Substitutions in an antibody Fv directed at elongation factor P

Target, elongation factor P from Maritimibacter sp.: MRTILIANERYRTTAGSLAAVFALLAPGAALADRIDGAWCAPDGTQRVTIDGPEITLGSGTVVTGQYTRHEFLYTAPEGASDAGTEIYMRQLGEQDVDVYRDTDPPERWHRCQAVVS

Starting Fv, numbered sequentially along each chain: VH: DVQLQESGPSLVKPSQTLSLTCSVTGDSISRGAWSWIRKFPGNRLEYMGYVEFDGDIYYNPSLKSRISITRDTSKNQYYLDLNSVTTEDTATYYCANGVRIYWGQGTLVTVSA VL: DIVLTQSPATLSVTPGNSVSLSCRASQSVSLLLHWYQQKSHESPRLLIKFATTRASGIPSRFSGSGSGTDFTLSINSVETEDFGMYFCQQLLQDPPTFGGGTKLEIK

Modelled complex:
């Protein structure tokens, strides 16, 4: 775990100290792209959402994993069809991540696109 | 099909800065992570640090303020600077990609008066 | 730092026989362990990634097993080209660390 990231919150009006001053600049994903957010499988059948050390699976189940700025490791939870599987995610860029499941070759997942709905 | 190649001087004097270049072909250093690793005489390997696709950097605490890793994405190259070297920094230096799947051939750097 | 202990330090084998090399971690590294081969004057060559997955182009006589703290690299029917050093590396915790190596040599 350790230190996660460098700069973060970029919105107006709420900070308290020097960070508040920086909130005047609208930050983009370009400042620091972290593994947080929604990732979708290439075939569109699976989705996970990372928020710090917590990952929400397609079932809605929340699992705590090992989280760094560009990596995530978790064990598939009880009740999942793949319960006990170790899943390792390694970010390659702003838009893609390699997902390793046990012994399988990695799949390249991408940020979920805005659904038509 | 990714290739990495180290280049730089093979002899450096104590107290100087060791500077190496890793040239990468077959992949962009704007993606993933890119590492420096060294192997001492006697087959001991030490991980030195890495630079991520977004510029994020990690340095092994054992090297602390002596190490600097930088990159030039337009040349697809990344660099190692190790300051204030001593004879104990004599090693073969390797560059490697983030999950250490591809390694360069290595370059022996001797630190000697 | 996570310490990886490889054993034996040296393993002598007649070509055609099978061997197993051990890597033991001081604490769990899950599946985040790689195995490398390094011959004299060459760079490390990735054999097994993530404990059990053979890297592209690696012969099927190489296999990896284990998770957590105990890992094994197996070479079925050793060939003369297999002699050299073998290292394990963990990737779970910074700094990534390496084992001390096992030298595989002809008997």

All structures and binding outcomes described here were computed, not measured.

(1) The first design changed heavy-chain R to G at position 31 and D to N at position 54. R31 had formed a salt bridge with target D96, close to the like-charged R108, while D54 had paired with target R69 and hydrogen-bonded to H70. Predicted affinity fell sharply from that of the starting design. No reliable binding pose emerged, possibly because both salt bridges were removed at once.

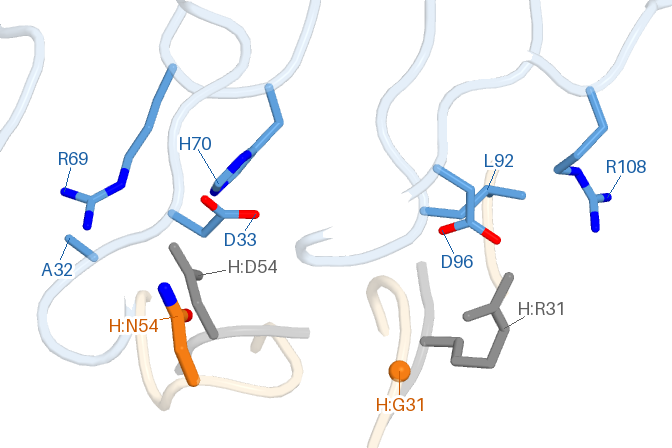
Heavy-chain R to G at position 31 and D to N at position 54, overlaid on the earlier pose near target R69, H70 and D96, with old side chains gray, new ones orange and target residues blue. These views use one predicted model apiece and draw its polar contacts as dashes; the discussion ignores those that don't recur across predictions.

(2) Heavy-chain D to S at position 54 was combined with light-chain S to P at position 30 and L to I at position 32. D54 had engaged target R69 and H70, S30 had hydrogen-bonded to target E86, and L32 had rested against target L73 and Y88. This design was expected to be a much weaker binder. It could not be placed confidently; serine's lack of charge and proline's inability to donate a hydrogen bond may both have contributed.

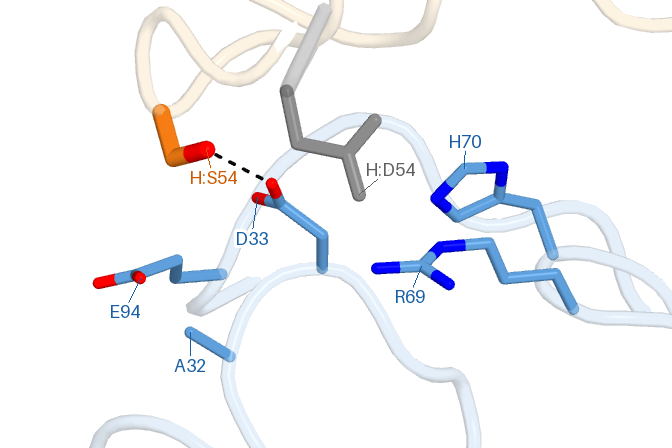
Heavy-chain D to S at position 54, with target R69 and H70.

(3) The heavy chain received R to Y at position 31, the partner of target D96, and I to T at position 57, which had no stable contact. Predicted affinity decreased. The Fv adopted a different pose, in which Y31 lay against target L92, apparently without compensating for the lost salt bridge.

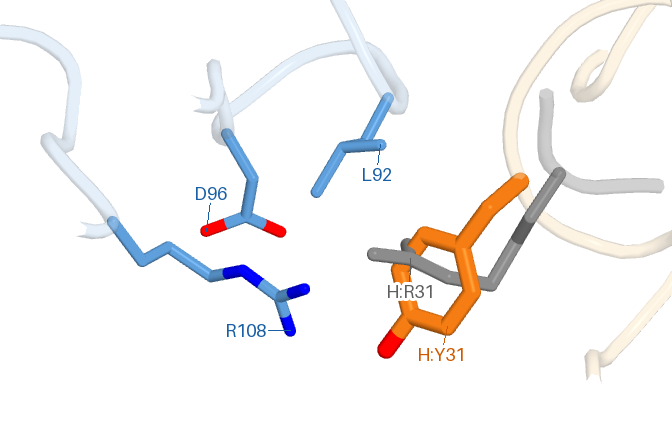
Heavy-chain R to Y at position 31, with target L92, D96 and R108.

(4) Heavy-chain G to L at position 32 accompanied light-chain L to E at position 32. The glycine had shared a backbone hydrogen bond with target L92, and the light-chain leucine had contacted target L73 and Y88. A large fall in predicted affinity followed. No pose was dependable, so crowding at the backbone contact and a charge against a hydrophobic patch remained only possible causes.

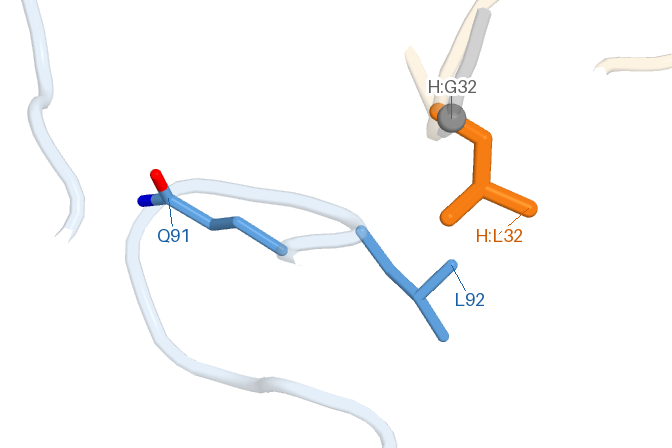
Heavy-chain G to L at position 32, overlaid on the earlier pose beside target Q91 and L92.

(5) This design carried heavy-chain S to T at position 30, which had grazed target L92, and light-chain L to F at position 31, which had contacted target E86. Predicted affinity rose, and both substitutions were carried forward. In a shifted pose, T30 still only grazed the target, whereas F31 reached target Y88 and Y100 as well as E86. Added aromatic packing was the likelier cause, although it was not tested alone.

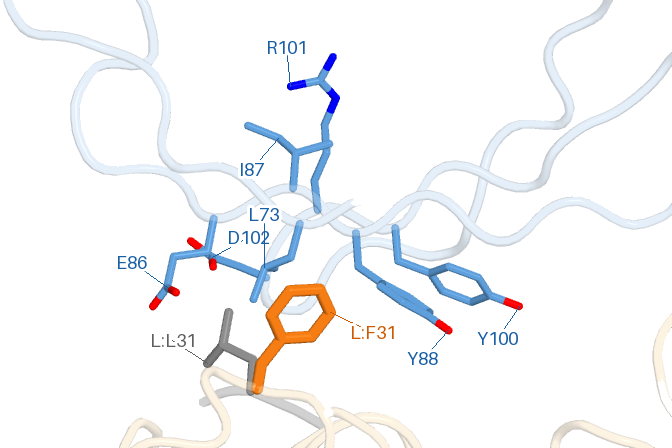
Light-chain L to F at position 31, with target E86, Y88 and Y100.

(6) Heavy-chain R to G at position 31 and D to L at position 56 were joined by light-chain L to Y at position 92. R31 and D56 had formed salt bridges with target D96 and R69, respectively, and light-chain L92 had brushed target Q66 and L73. Against the best design so far, predicted affinity decreased greatly. The pose shifted: G31 scarcely reached target L92, L56 lay against target R69 and H70, and Y92 hydrogen-bonded to target Q66. These contacts probably could not replace the charge pairs.

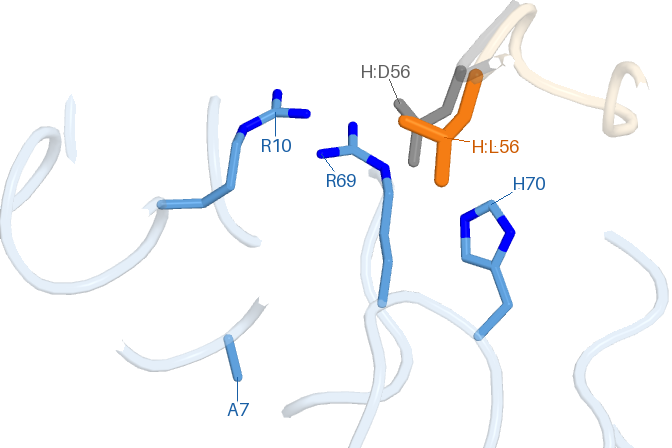
Heavy-chain D to L at position 56, with target R69 and H70.

(7) Light-chain S to Q at position 30 replaced a residue that had touched target L73 and hydrogen-bonded to E86. Predicted affinity was essentially unchanged, and serine was retained. With the pose shifted, glutamine bonded to target Q66 instead, suggesting an even exchange of polar contacts.

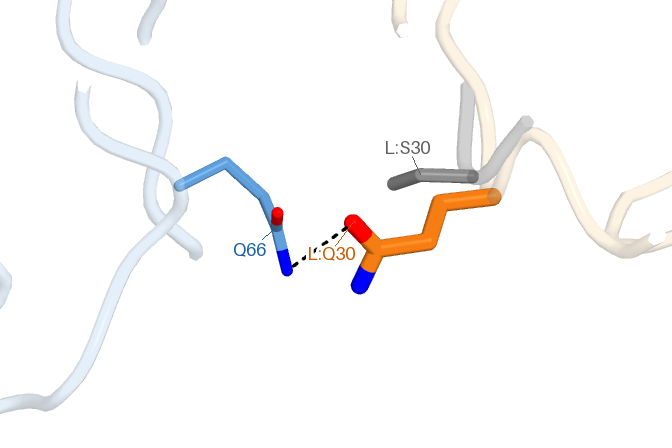
Light-chain S to Q at position 30 near target Q66, with the earlier Fv overlaid on the new pose.

(8) Heavy-chain R to Y at position 31 and I to T at position 57 returned, alongside light-chain T to F at position 53. R31 had paired with target D96 near R108, I57 had lacked stable contacts, and T53 had hydrogen-bonded to the backbone of target T103. The result was expected to be a stronger binder and became the best design so far. In a shifted pose, Y31 packed against target L92, D96 and R108 and hydrogen-bonded to the latter two, plausibly relieving charge repulsion. T57 grazed target R2, and light-chain F53 covered the target loop at D102, T103 and D104. Since the same heavy-chain pair lowered predicted affinity in design 3, the gain probably depended on light-chain F53, the substitutions from design 5, or both.

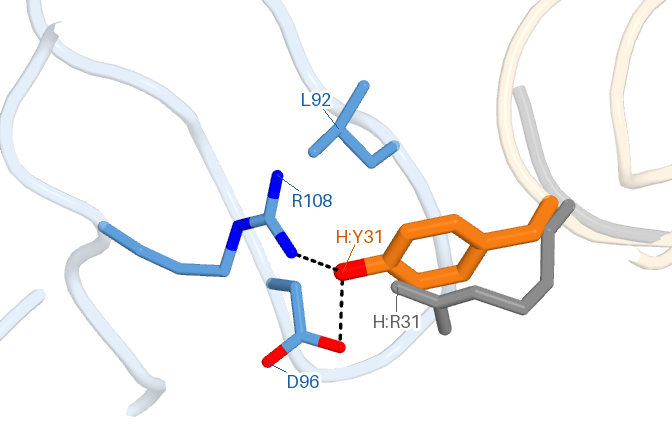
Heavy-chain R to Y at position 31, beside target L92, D96 and R108.

(9) Heavy-chain I to L at position 101 altered a CDR-H3 residue with no persistent target contact. Predicted affinity held steady, and the substitution was not kept. Leucine made no lasting contact either, which probably explained the result.

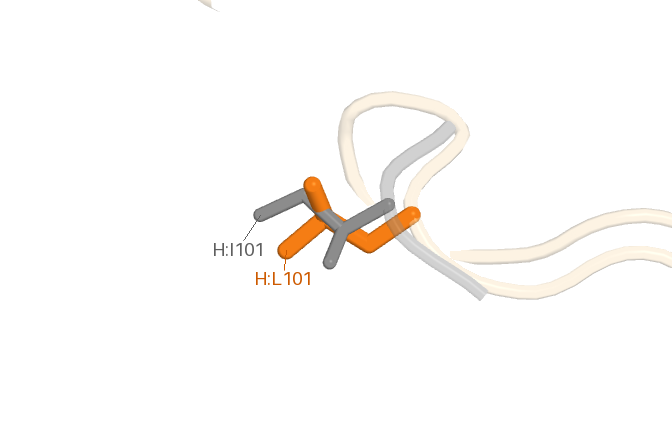
Heavy-chain I to L at position 101, with no target residue near enough to draw.

(10) Heavy-chain D to E at position 56 and Y to N at position 58 were combined with light-chain F to K at position 31. D56 had paired with target R69, Y58 had contacted target R2, and F31 had covered target E86, Y88 and Y100. Predicted affinity fell steeply. The pose moved and E56 kept the salt bridge, but N58 lost contact and K31 only brushed target E86, pointing to lost aromatic packing as the likely cause.

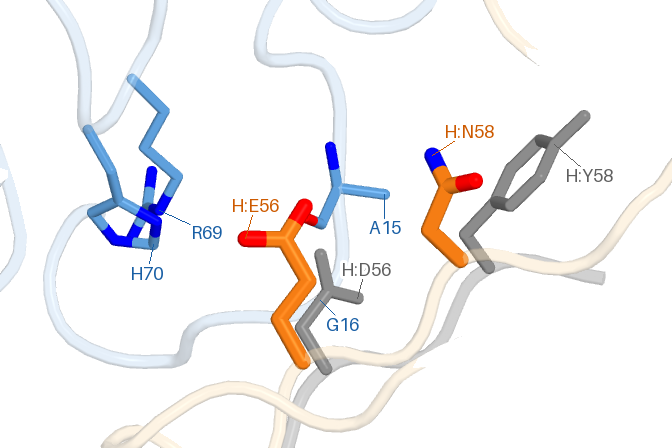
Heavy-chain D to E at position 56 and Y to N at position 58 near target R69 and H70, with the earlier Fv overlaid on the new pose.

(11) The light chain received F to K at position 31, T to S at position 52 and L to M at position 91. F31 had contacted target E86, Y88 and Y100, T52 had no stable partner, and L91 had grazed target E71. A weaker binder was predicted. In a shifted pose, K31 hydrogen-bonded to the backbone of target E86 and R101 but left both tyrosines. Contacts at the other two positions were unchanged, again suggesting that the ring mattered.

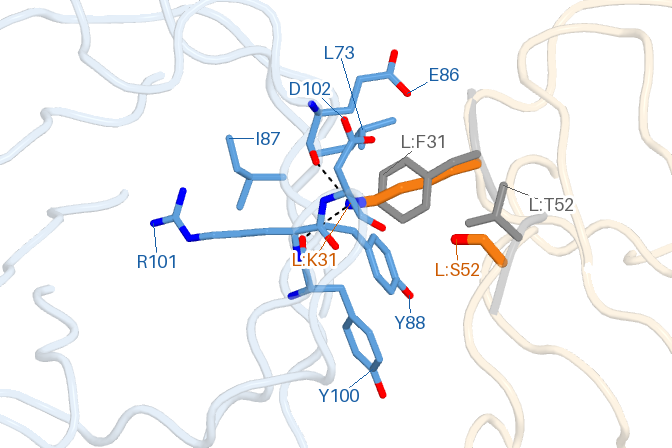
Light-chain F to K at position 31 and T to S at position 52, with target E86, Y88, Y100 and R101.

(12) Heavy-chain D to L at position 56 replaced a partner of target R69, and light-chain F to L at position 53 replaced the ring on target D102 to D104. Predicted affinity decreased markedly. L56 touched target R69 and H70 without a salt bridge, while L53 lay along target T103 to P105. Light-chain K49 also lost its salt bridge with target D104, although light-chain F31 and T52 gained contacts with that loop. The lost charge pairs probably outweighed those gains.

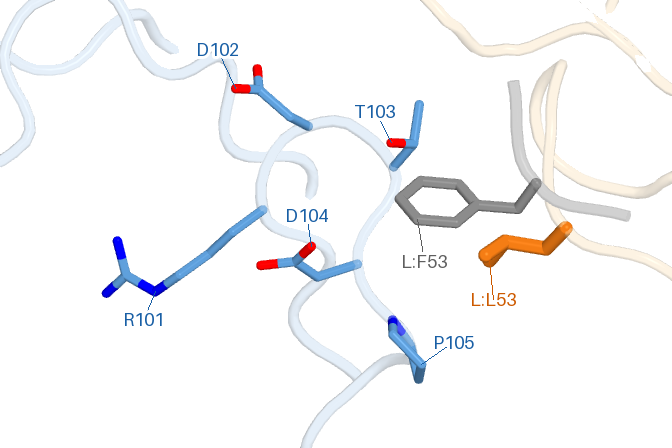
Light-chain F to L at position 53, with target R101 through P105.

(13) Heavy-chain Y to D at position 31 and E to V at position 52 accompanied light-chain F to V at position 31. Y31 had engaged target L92, D96 and R108; E52 had touched target H70 and paired with R90; F31 had covered target E86, Y88 and Y100. The design was expected to be a far weaker binder. Its pose was uncertain, but an acid near target D96, a missing salt bridge and reduced packing could each have contributed.

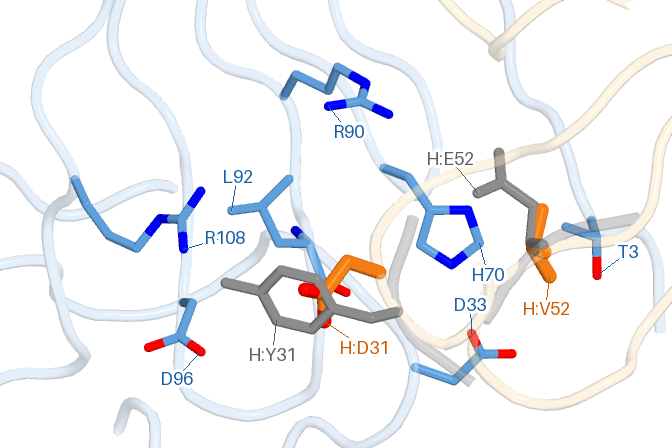
Heavy-chain Y to D at position 31 and E to V at position 52, with target H70, R90, D96 and R108.

(14) The heavy chain received E to D at position 52 and F to Y at position 53. E52 had engaged target H70 and R90, and F53 had rested on target D33, H70 and Q91 through E94. Predicted affinity fell. D52 kept the salt bridge, both new residues hydrogen-bonded to target H70, and Y53 also bonded to target Q91 while losing D33. These contacts did not clearly explain the decrease.

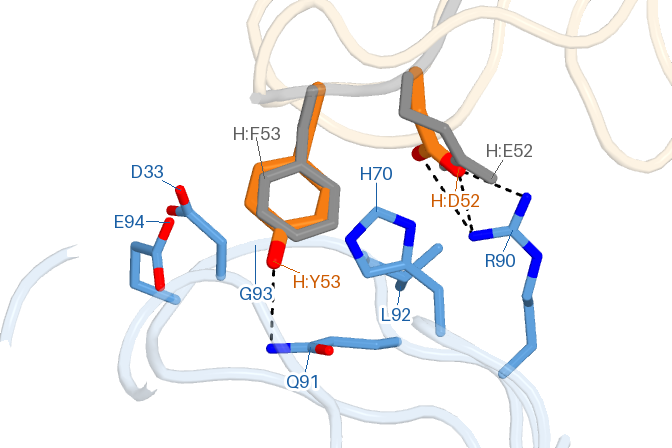
Heavy-chain E to D at position 52 and F to Y at position 53, with target D33, H70, R90 and Q91.

(15) Light-chain L to F at position 91 changed a CDR-L3 residue that had only grazed target E71. Predicted affinity increased, making this the best design so far. F91 packed against target M1 and Y88, suggesting that the larger ring filled space that leucine could not. The gain came even though heavy-chain D54 lost its salt bridge with target R69 and heavy-chain R100 approached the like-charged target R108.

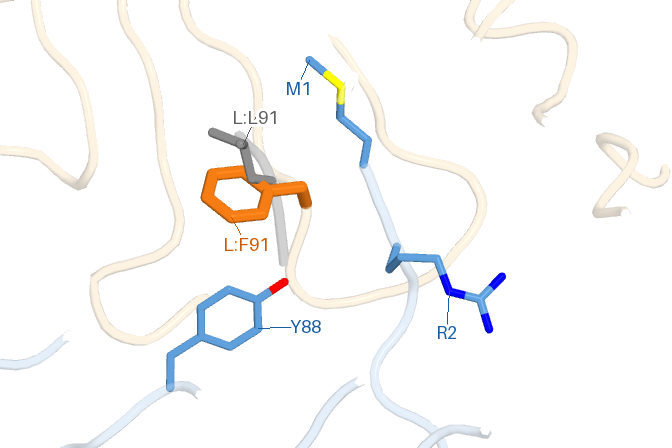
Light-chain L to F at position 91, with target M1, R2 and Y88.

(16) Heavy-chain I to L at position 101 was paired with light-chain D to H at position 94. I101 had no stable contact, whereas D94 had touched target R2 and T3 and hydrogen-bonded to the latter's backbone. Predicted affinity stayed about level, and neither substitution was adopted. L101 remained unengaged and H94 merely brushed target E71, so the aspartate's contacts appeared dispensable.

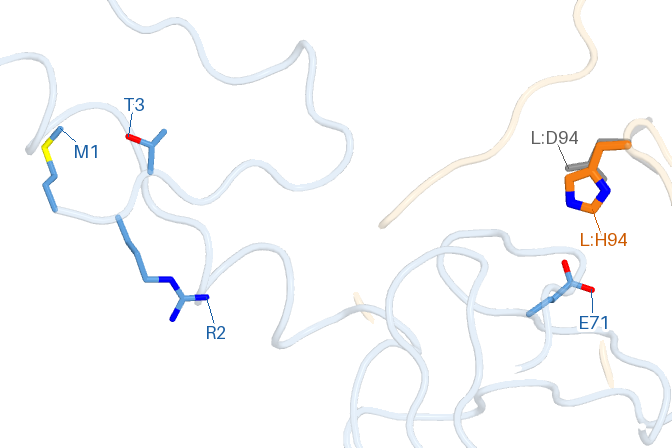
Light-chain D to H at position 94, with target R2, T3 and E71.

(17) Heavy-chain F to Y at position 53 was combined with light-chain D to M at position 94. F53 had lain on target H70 and Q91 through E94, and D94 on target R2 and T3. Predicted affinity decreased. Y53 added a hydrogen bond to target Q91, M94 barely reached target E71, and heavy-chain Y31 exchanged packing on target G93 for R108. Designs 14 and 16 made the tyrosine at position 53 the likelier cause, perhaps through the cost of burying its hydroxyl, but it was never tested alone.

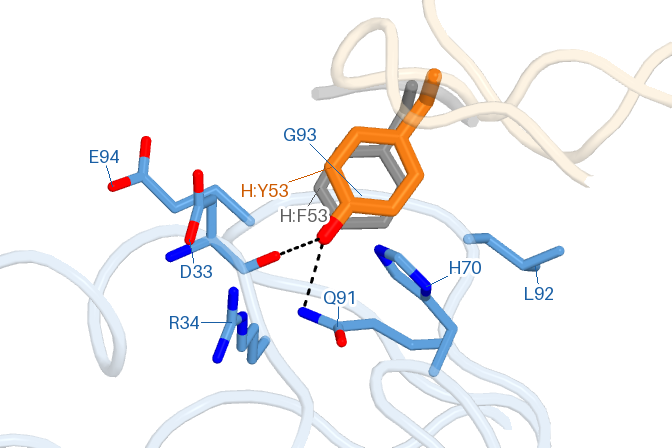
Heavy-chain F to Y at position 53, with target H70 and Q91 through E94.

Design 15 was the best overall and was expected to be a much stronger binder than the starting Fv, with a confidently modelled interface. It had acquired heavy-chain T30, Y31 and T57 and light-chain F31, F53 and F91.

Final sequence: VH: DVQLQESGPSLVKPSQTLSLTCSVTGDSITYGAWSWIRKFPGNRLEYMGYVEFDGDTYYNPSLKSRISITRDTSKNQYYLDLNSVTTEDTATYYCANGVRIYWGQGTLVTVSA VL: DIVLTQSPATLSVTPGNSVSLSCRASQSVSFLLHWYQQKSHESPRLLIKFATFRASGIPSRFSGSGSGTDFTLSINSVETEDFGMYFCQQFLQDPPTFGGGTKLEIK

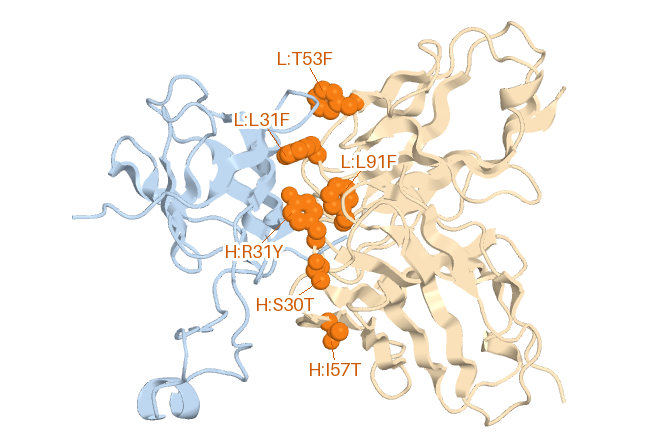
The final complex, with the target pale blue, the Fv pale orange and side chains that differ from the start as orange spheres.

The predictions favored aromatic packing from the light chain: F31 and F50 on target Y88 and Y100, F91 on target M1 and Y88, and F53 on the target loop from D102 to D104, where light-chain K49 added a salt bridge. In the heavy chain, they favored phenylalanine at position 53 against target H70 and Q91 through E94, glycine at position 32 against the backbone of target L92, and acidic residues at positions 52, 54 and 56, which in the final model faced target R90, R34 and R69. Heavy-chain Y31 suited target D96 and R108, but only in a design that also carried light-chain F31 and F53.

The predictions argued against neutralizing those acids, placing glycine or aspartate at heavy-chain position 31, adding a hydroxyl to heavy-chain F53, or replacing light-chain F31 or F53 with nonaromatic residues, although each of these changes was seen only alongside others. New hydrogen bonds did not reliably raise predicted affinity; every gain included a new aromatic ring against the target.